# Nanobody substitutions against a CAAX prenyl protease 2-like target

The target is a CAAX prenyl protease 2/Lysostaphin resistance protein A-like domain-containing protein.

Target sequence, possibly a single domain: MIEKLKTYTSKLSFWWPIVLVPIWQELVFRYLPYRFIYLPIGKFWEVGLLSNIVFATLHWYIGKWFTIWAFLWGIILWWVMGRYGLIPAILLHSLVNVVDLRFGIRKLFRNKHGAEINGGL

Starting nanobody, numbered sequentially: QVKLQESGGGLVQPGGSLRLSCASSVPLSRFQRLGWYRQAPGKQRELVAGIDQYGDTVYADSVKGRFTISRDDAKNTVFLQMNSLTTEDTAVYYCNARETIGFFEKDYWGQGTQVTVSS

In silico complex, binder last:
């Protein structure tokens, strides 16, 4: 019993930044603005860039260079959402987070205060 | 070459109904957004109804409950069913289709069809 609980907790810690974070972030920052703001207004990039600024600034605690990194990927993810839909955007976001975790990309963007960069987008 | 051809406009009495059609020369699946706009004399063109590639719809507040947008992908045609028409609905109605090309959106427009609601 206890060994199964420890295994599930460890698996959840591994899957959190790869699966759960991309799902809710793409829902909030891509699907909802697309469905409820872009579709009525018709201004694709104006809506996407404003939503993406909010998305990117949530990464400021990691560092300004990672915030820029997140903004650049947010542009790509917004385009993917608009062209191909939510599921492809989630999958691409998960892939980016796997790469970030596997290769330590956050270490390249360490801020001046020495804060360690952890996780994905 | 993408061509959009509207039909179904005309003169109708208040309370009447019209069904606008927009035939596309290419499959509708090419477009991420389809819609109907209208422009009354001296006014700006406004969105009346839109439908996206997933079937989600949007309507102007002034037409909600009276107008219905639909698409028939087998016939490459977009429809606007207009019920309970009033004189305020008098305008030229334009079909619009929007395609994503790279990072840009390209809009295609029909020539427009006149809808006149008059006693």
């Amino acid at each position: 019993m206890i060994e199964k609980l420890k295994t599930y907790t460890s698996k959840l810690s591994f899957w959190w930044p790869i699966v759960l974070v991309p799902i809710w972030q793409e829902l909030v920052f891509r699907y909802l603005p697309y469905r409820f703001i872009y579709l009525p207004i018709g201004k694709f990039w104006e809506v996407g860039l404003l939503s993406n600024i909010v998305f990117a600034t949530l990464h400021w605690y990691i560092g300004k260079w990672f915030t820029i990194w997140a903004f650049l990927w947010g542009i790509i993810l917004w385009w993917v959402m608009g062209r191909y839909g939510l599921i492809p955007a989630i999958l691409l976001h998960s892939l980016v987070n796997v790469v970030d975790l596997r290769f330590g990309i956050r270490k390249l963007f360490r801020n001046k205060h020495g804060a360690e960069i952890n996780g994905g987008l | 070459q993408v061509k959009l051809q509207e039909s179904g406009g005309g003169l109708v009495q208040p309370g009447g109904s019209l069904r606008l059609s927009c035939a596309s020369s290419v499959p509708l699946s090419r477009f991420q957004r389809l819609g109907w706009y209208r422009q009354a004399p001296g006014k700006q063109r406004e969105l009346v109804a839109g439908i996206d590639q997933y079937g989600d719809t949007v309507y102007a507040d002034s037409v909600k409950g009276r107008f219905t947008i639909s698409r028939d992908d087998a016939k490459n045609t977009v429809f606007l069913q207009m019920n309970s028409l009033t004189t305020e609905d008098t305008a030229v109605y334009y079909c619009n289709a929007r395609e994503t090309i790279g990072f840009f959106e390209k809009d295609y427009w029909g020539q427009g069809t006149q809808v006149t609601v008059s006693s």

All structures and effects on binding are computed, not measured.

(1) Arg98Asn replaces a CDR3 arginine that hydrogen-bonds to target Tyr38 and the Gly42 backbone. Predicted affinity improves over the starting design, and the substitution is kept. Asn98 gives up the Gly42 bond but both bonds to and rests against Tyr38, while binder Gln32 gains contacts with target Tyr34 and Tyr38. The shorter side chain may let the loops settle closer to Tyr38, although CDR3 loses some packing against target Trp79 and Arg83.

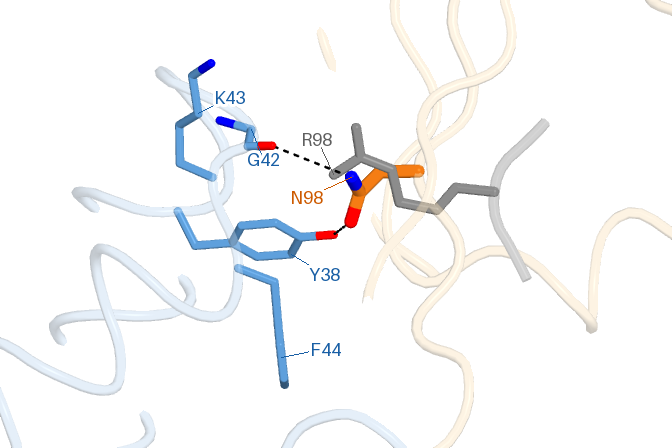
Arg98Asn near target Tyr38, Gly42, Lys43 and Phe44, with the old side chain gray, the new one orange and target residues blue. Dashes in these pictures mark polar contacts in a single prediction; the description keeps to bonds found in a majority of the models.

(2) Ile101Arg alters a CDR3 residue with no stable target contact. For binding, it is predicted to be beneficial and is carried forward. Arg101 lies near the like charge of target Arg83, which does not explain a gain. The benefit may be indirect: binder Phe103 regains its packing against target Trp79, and the backbone bond to Trp79 passes from binder Gly102 to Thr100.

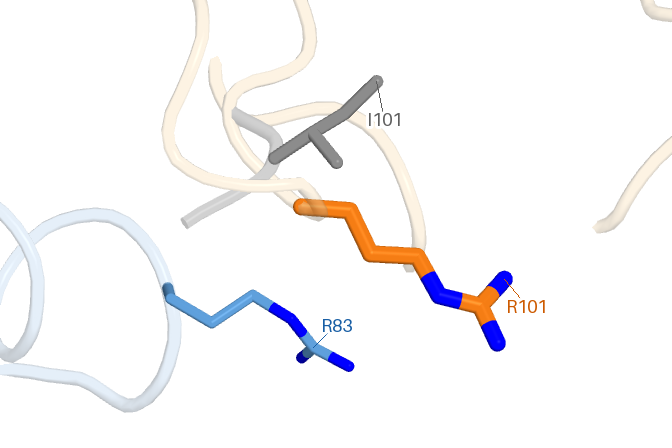
Ile101Arg near target Arg83, with the old binder laid onto the new pose.

(3) Gln53Val removes a CDR2 amide that hydrogen-bonds to target Tyr34 and the Gly82 backbone. With it in place, predicted binding stays about level, and Gln53 is retained. Val53 only grazes those residues, but binder Gln32 now bonds to and lies against Tyr34, which may compensate.

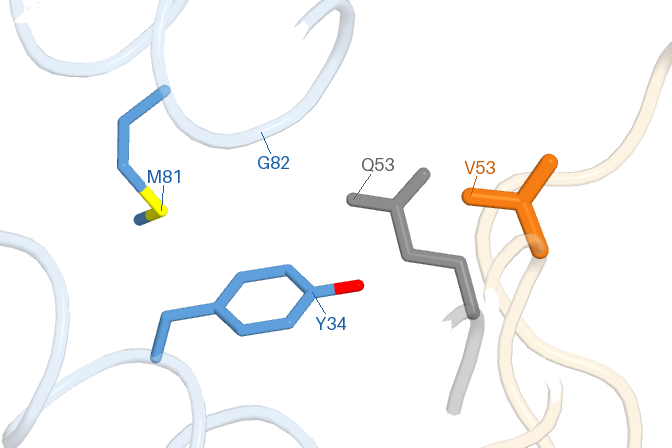
Gln53Val near target Tyr34, Met81 and Gly82.

(4) Consider Arg33Met with Asn98Trp. In CDR1, Arg33 lies against target Tyr38, Leu39 and Gly42 and bonds to the Leu39 and Pro40 backbone, while Asn98 engages Tyr38. The pair greatly hurts predicted binding and is dropped. No reliable complex emerges, so neither substitution can be singled out. Lost hydrogen bonds and crowding by tryptophan are both plausible causes.

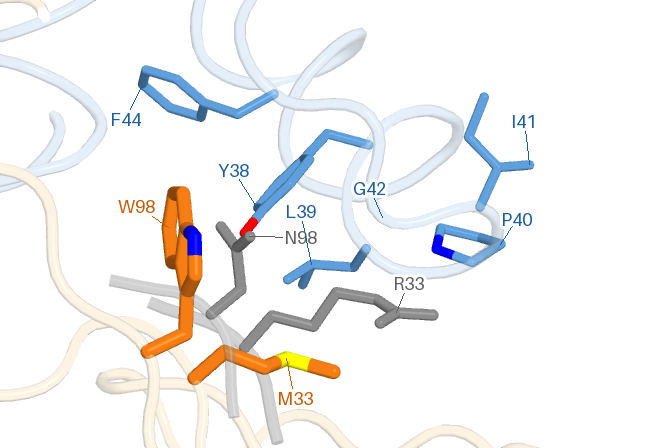
Arg33Met and Asn98Trp with target Tyr38 through Gly42 and Phe44.

(5) Asn98Phe and Glu105Arg change the Tyr38 contact and a CDR3 glutamate that lies against target Lys43 and Phe44 and bonds to the Phe44 and Trp45 backbone. The predictions suggest this mutant may well bind far less tightly than the best design so far, and it is discarded. Its placement is uncertain. Phenylalanine cannot make the asparagine's hydrogen bond, and arginine would bring positive charge toward Lys43, but their effects are not separated.

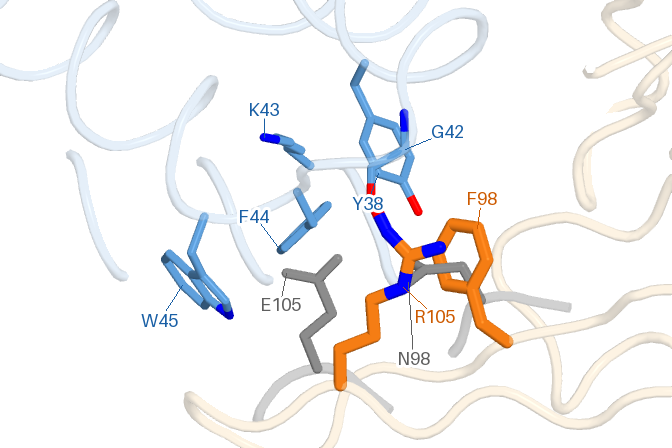
Asn98Phe and Glu105Arg with target Tyr38 and Gly42 through Trp45.

(6) Gly50Arg and Phe103Met replace a CDR2 glycine that grazes target Leu39 and a CDR3 ring that contacts target Trp45, Ile75 and Trp79. Predicted affinity is greatly diminished, and neither is kept. The complex cannot be modelled with confidence. Arginine may not fit where glycine sat, or methionine may substitute poorly for the ring.

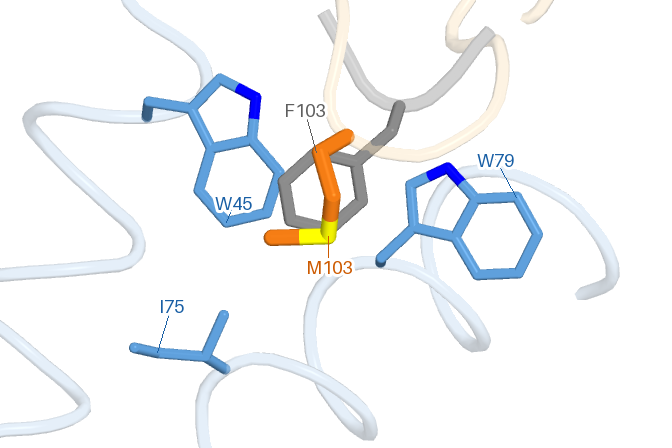
Phe103Met with target Trp45, Ile75 and Trp79.

(7) Arg33Val shortens the binder side chain that spans target Tyr38 to Gly42. For predicted binding, it is strongly detrimental, and Arg33 stays. No dependable binding geometry is found. Valine has neither the arginine's reach nor its hydrogen-bond donors, and either loss could matter.

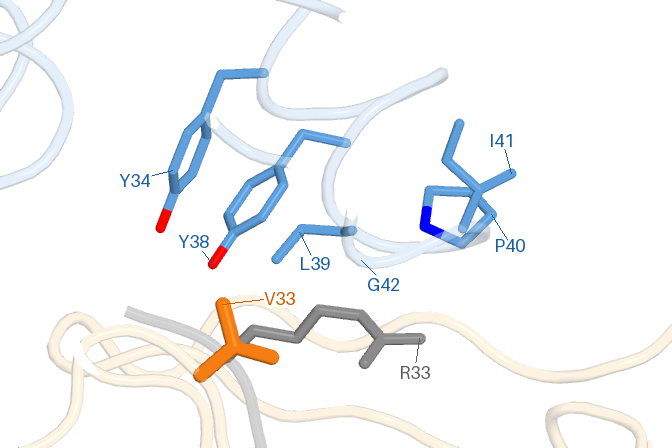
Arg33Val with target Tyr34 and Tyr38 through Gly42.

(8) Glu99Asp shortens a CDR3 residue that makes no lasting target contact. With it in place, predicted binding is essentially unchanged, and Glu99 remains. Asp99 also stays clear of the target and carries the same charge, probably leaving the interface undisturbed.

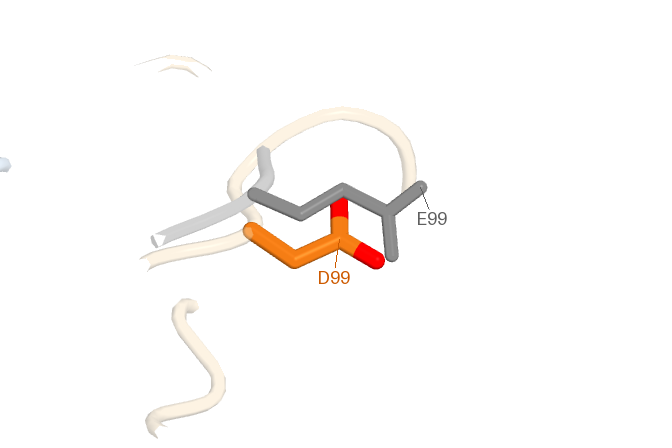
Glu99Asp, with no target residue close enough to be drawn.

(9) Next come Thr100Val and Gly102Pro in CDR3. Thr100 touches target Phe44 and bonds through its backbone to Trp79, while Gly102 has no stable contact. The pair helps predicted binding, and the mutant becomes the best design so far. Val100 rests against target Phe44 and Trp45, and Pro102 against Trp79. Binder Gln32 and Asp52 gain side-chain bonds to target Tyr34, while the salt bridge from binder Asp56 to target Arg35 is lost. Nonpolar side chains plausibly suit this aromatic patch, and proline may stiffen the loop, but neither substitution can be credited alone.

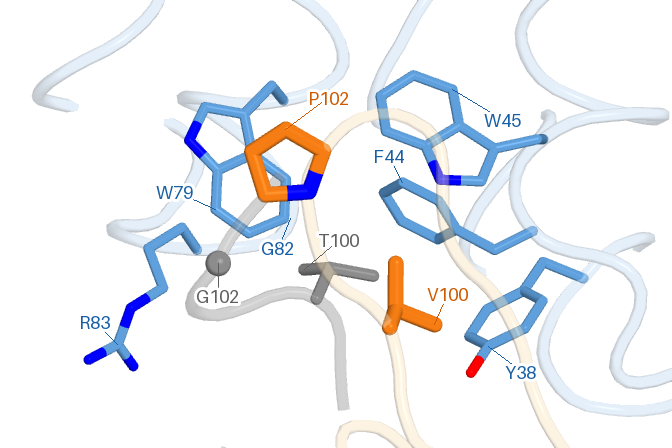
Thr100Val and Gly102Pro near target Tyr38, Phe44, Trp45, Trp79, Gly82 and Arg83.

(10) Asn98Arg restores the original residue where asparagine now rests against target Tyr38 and bonds to both it and the Gly42 backbone. Taken alone, the reversion is predicted to bind far less tightly than the best design so far, and Asn98 stays. Arg98 keeps only the Gly42 bond, and binder Gln32 loses contacts with target Tyr34 and Tyr38. As in the first mutant, the compact amide appears to fit better around Tyr38.

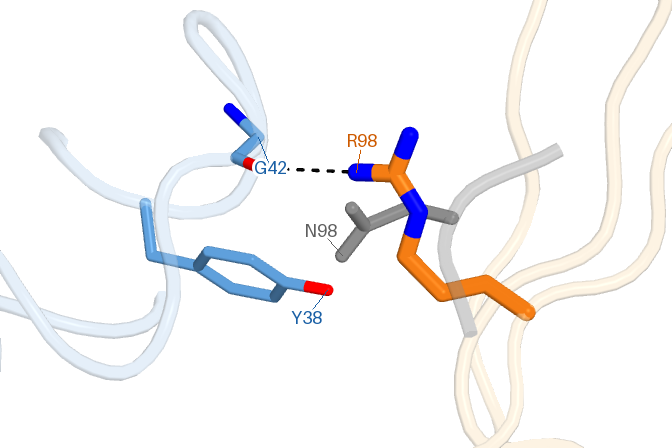
Asn98Arg near target Tyr38 and Gly42.

(11) Phe104Glu changes a CDR3 residue that bonds to target Trp45 through its own backbone. Predicted affinity is about the same, and Phe104 is retained. Glu104 makes the same bond, which likely explains why such a different side chain is tolerated.

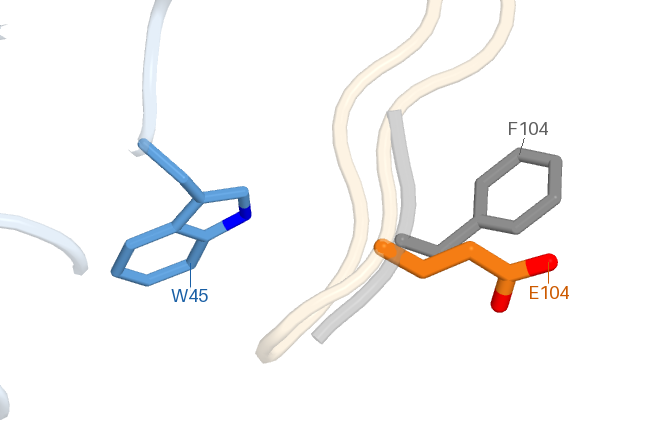
Phe104Glu near target Trp45.

(12) Asn98Arg and Phe104Glu together alter the binder residues that contact target Tyr38, Gly42 and Trp45. For binding, the combination is predicted to be strongly detrimental and is dropped. The Trp45 bond survives, but Arg98 contacts only Gly42, and binder Gln32 again leaves Tyr38. The single mutants point to Asn98Arg as the cause.

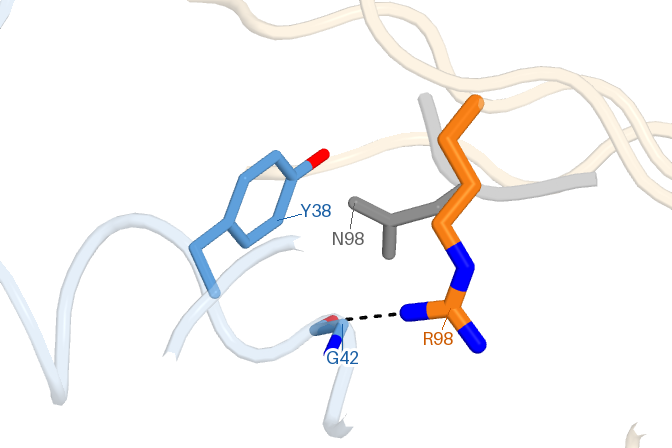
Asn98Arg of the double mutant near target Tyr38 and Gly42.

(13) Arg33Val is now applied to the design carrying Val100 and Pro102, where Arg33 still spans target Tyr38 to Gly42. With it in place, predicted binding falls, though less steeply than before, and it is not kept. Val33 touches Tyr38 and Leu39 but loses Gly42 and the bonds to the target backbone. The revised CDR3 may cushion the loss.

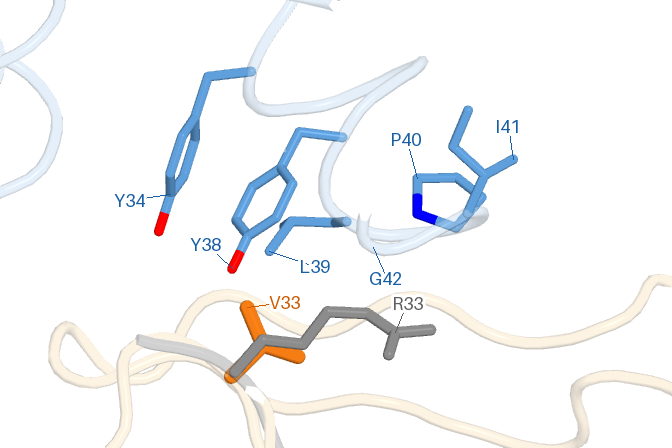
Arg33Val near target Tyr34 and Tyr38 through Gly42.

(14) Consider Tyr54Trp, at a CDR2 residue that bonds to the target backbone from Gly82 to Gly85 and lies against Tyr84 and Gly85. It makes little difference to predicted binding, and Tyr54 stays. Trp54 loses those bonds but spreads over target Tyr34, Arg83, Tyr84 and Gly85, so broader packing may offset them.

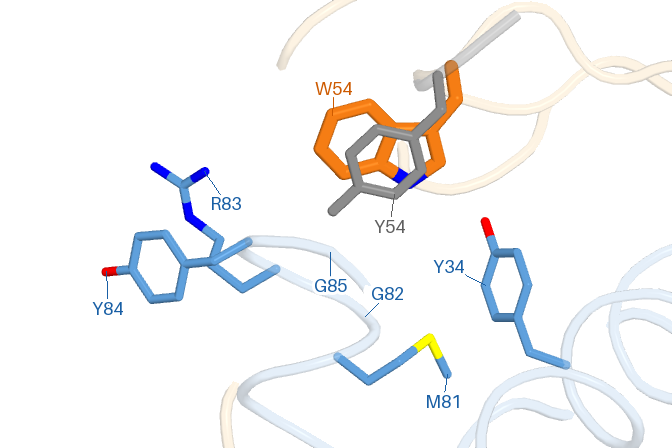
Tyr54Trp near target Tyr34 and Met81 through Gly85.

(15) Arg33Leu replaces the same binder arginine, with its packing and its bonds to target Leu39 and Pro40. Taken alone, this mutant is predicted to bind about as tightly as the best design so far, and Arg33 is retained. Like valine, Leu33 contacts only Tyr38 and Leu39, so the backbone bonds appear dispensable here. The contacts do not distinguish the two, but the longer leucine may cover this surface better.

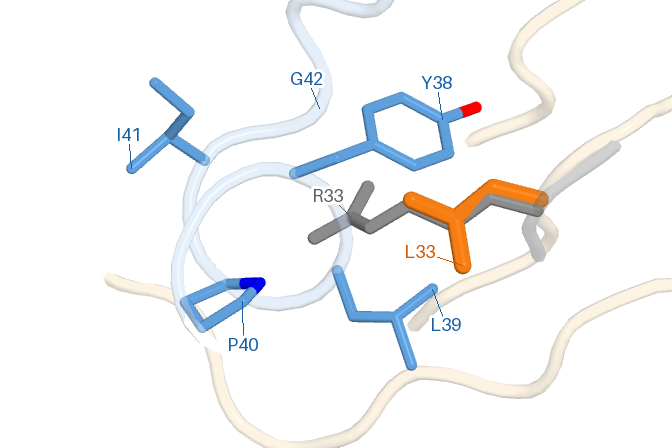
Arg33Leu near target Tyr38 through Gly42.

(16) Gln32Asn shortens a CDR1 residue that touches target Tyr34, Tyr38 and Gly82 and bonds to Tyr34 and the Gly82 backbone. Predicted affinity is diminished, and Gln32 stays. Asn32 only skims these residues, suggesting that the amide needs glutamine's extra methylene to reach them.

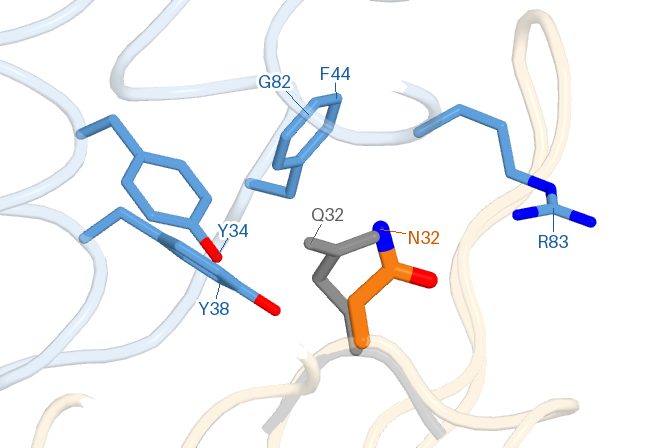
Gln32Asn near target Tyr34, Tyr38, Phe44, Gly82 and Arg83.

(17) Arg33Val and Leu34Met pair the arginine spanning target Tyr38 to Gly42 with a CDR1 neighbor that has no stable target contact. For predicted binding, they are detrimental and are dropped. Val33 again touches only Tyr38 and Leu39, and Met34 makes no lasting contact. The result resembles that of Arg33Val alone, which probably accounts for it.

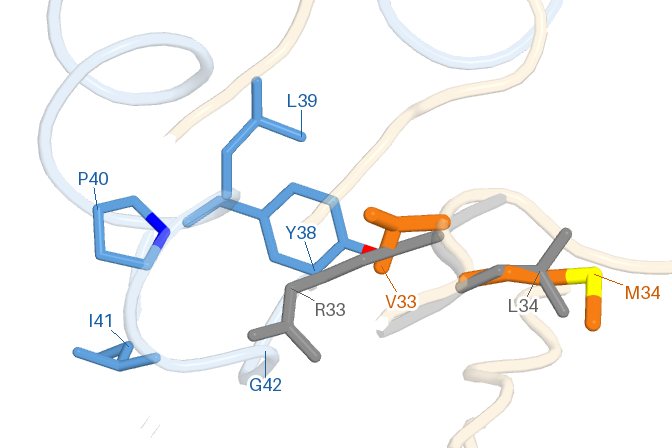
Arg33Val and Leu34Met with target Tyr38 through Gly42.

The best design overall is mutant 9, carrying Arg98Asn, Thr100Val, Ile101Arg and Gly102Pro. It is predicted to bind far better than the starting design, with a moderately confident interface.

Final sequence: QVKLQESGGGLVQPGGSLRLSCASSVPLSRFQRLGWYRQAPGKQRELVAGIDQYGDTVYADSVKGRFTISRDDAKNTVFLQMNSLTTEDTAVYYCNANEVRPFFEKDYWGQGTQVTVSS

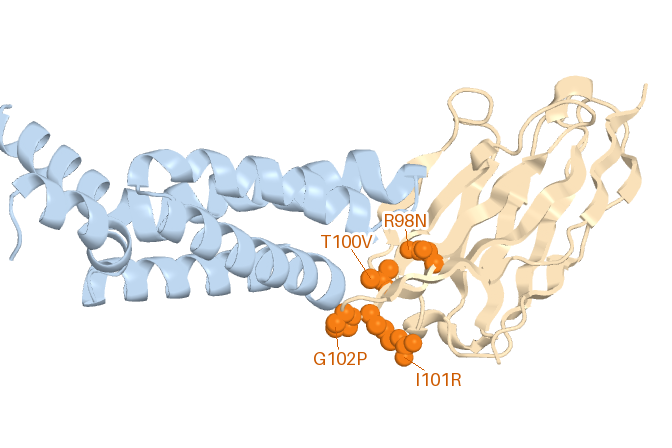
The final complex, with the target pale blue, the binder pale orange and side chains that differ from the start as orange spheres.

The predictions favor well-fitted amides around target Tyr34 and Tyr38: glutamine at binder position 32 and asparagine at 98. They also favor nonpolar packing against target Phe44, Trp45 and Trp79, supplied jointly by binder Val100 and Pro102. Arginine is preferred over isoleucine at 101, for unclear reasons. Against target Tyr38 and Leu39, binder position 33 does best with arginine or leucine, while position 54 accepts tyrosine or tryptophan against target Tyr84 and Gly85. Binder positions 53, 99 and 104 tolerate the substitutions tried.

The predictions disfavor asparagine at binder position 32, valine at 33 and arginine at 98. Aromatic residues at 98, along with Arg33Met, Gly50Arg, Phe103Met and Glu105Arg, warrant caution, although each fares poorly only as part of a pair and is untested alone.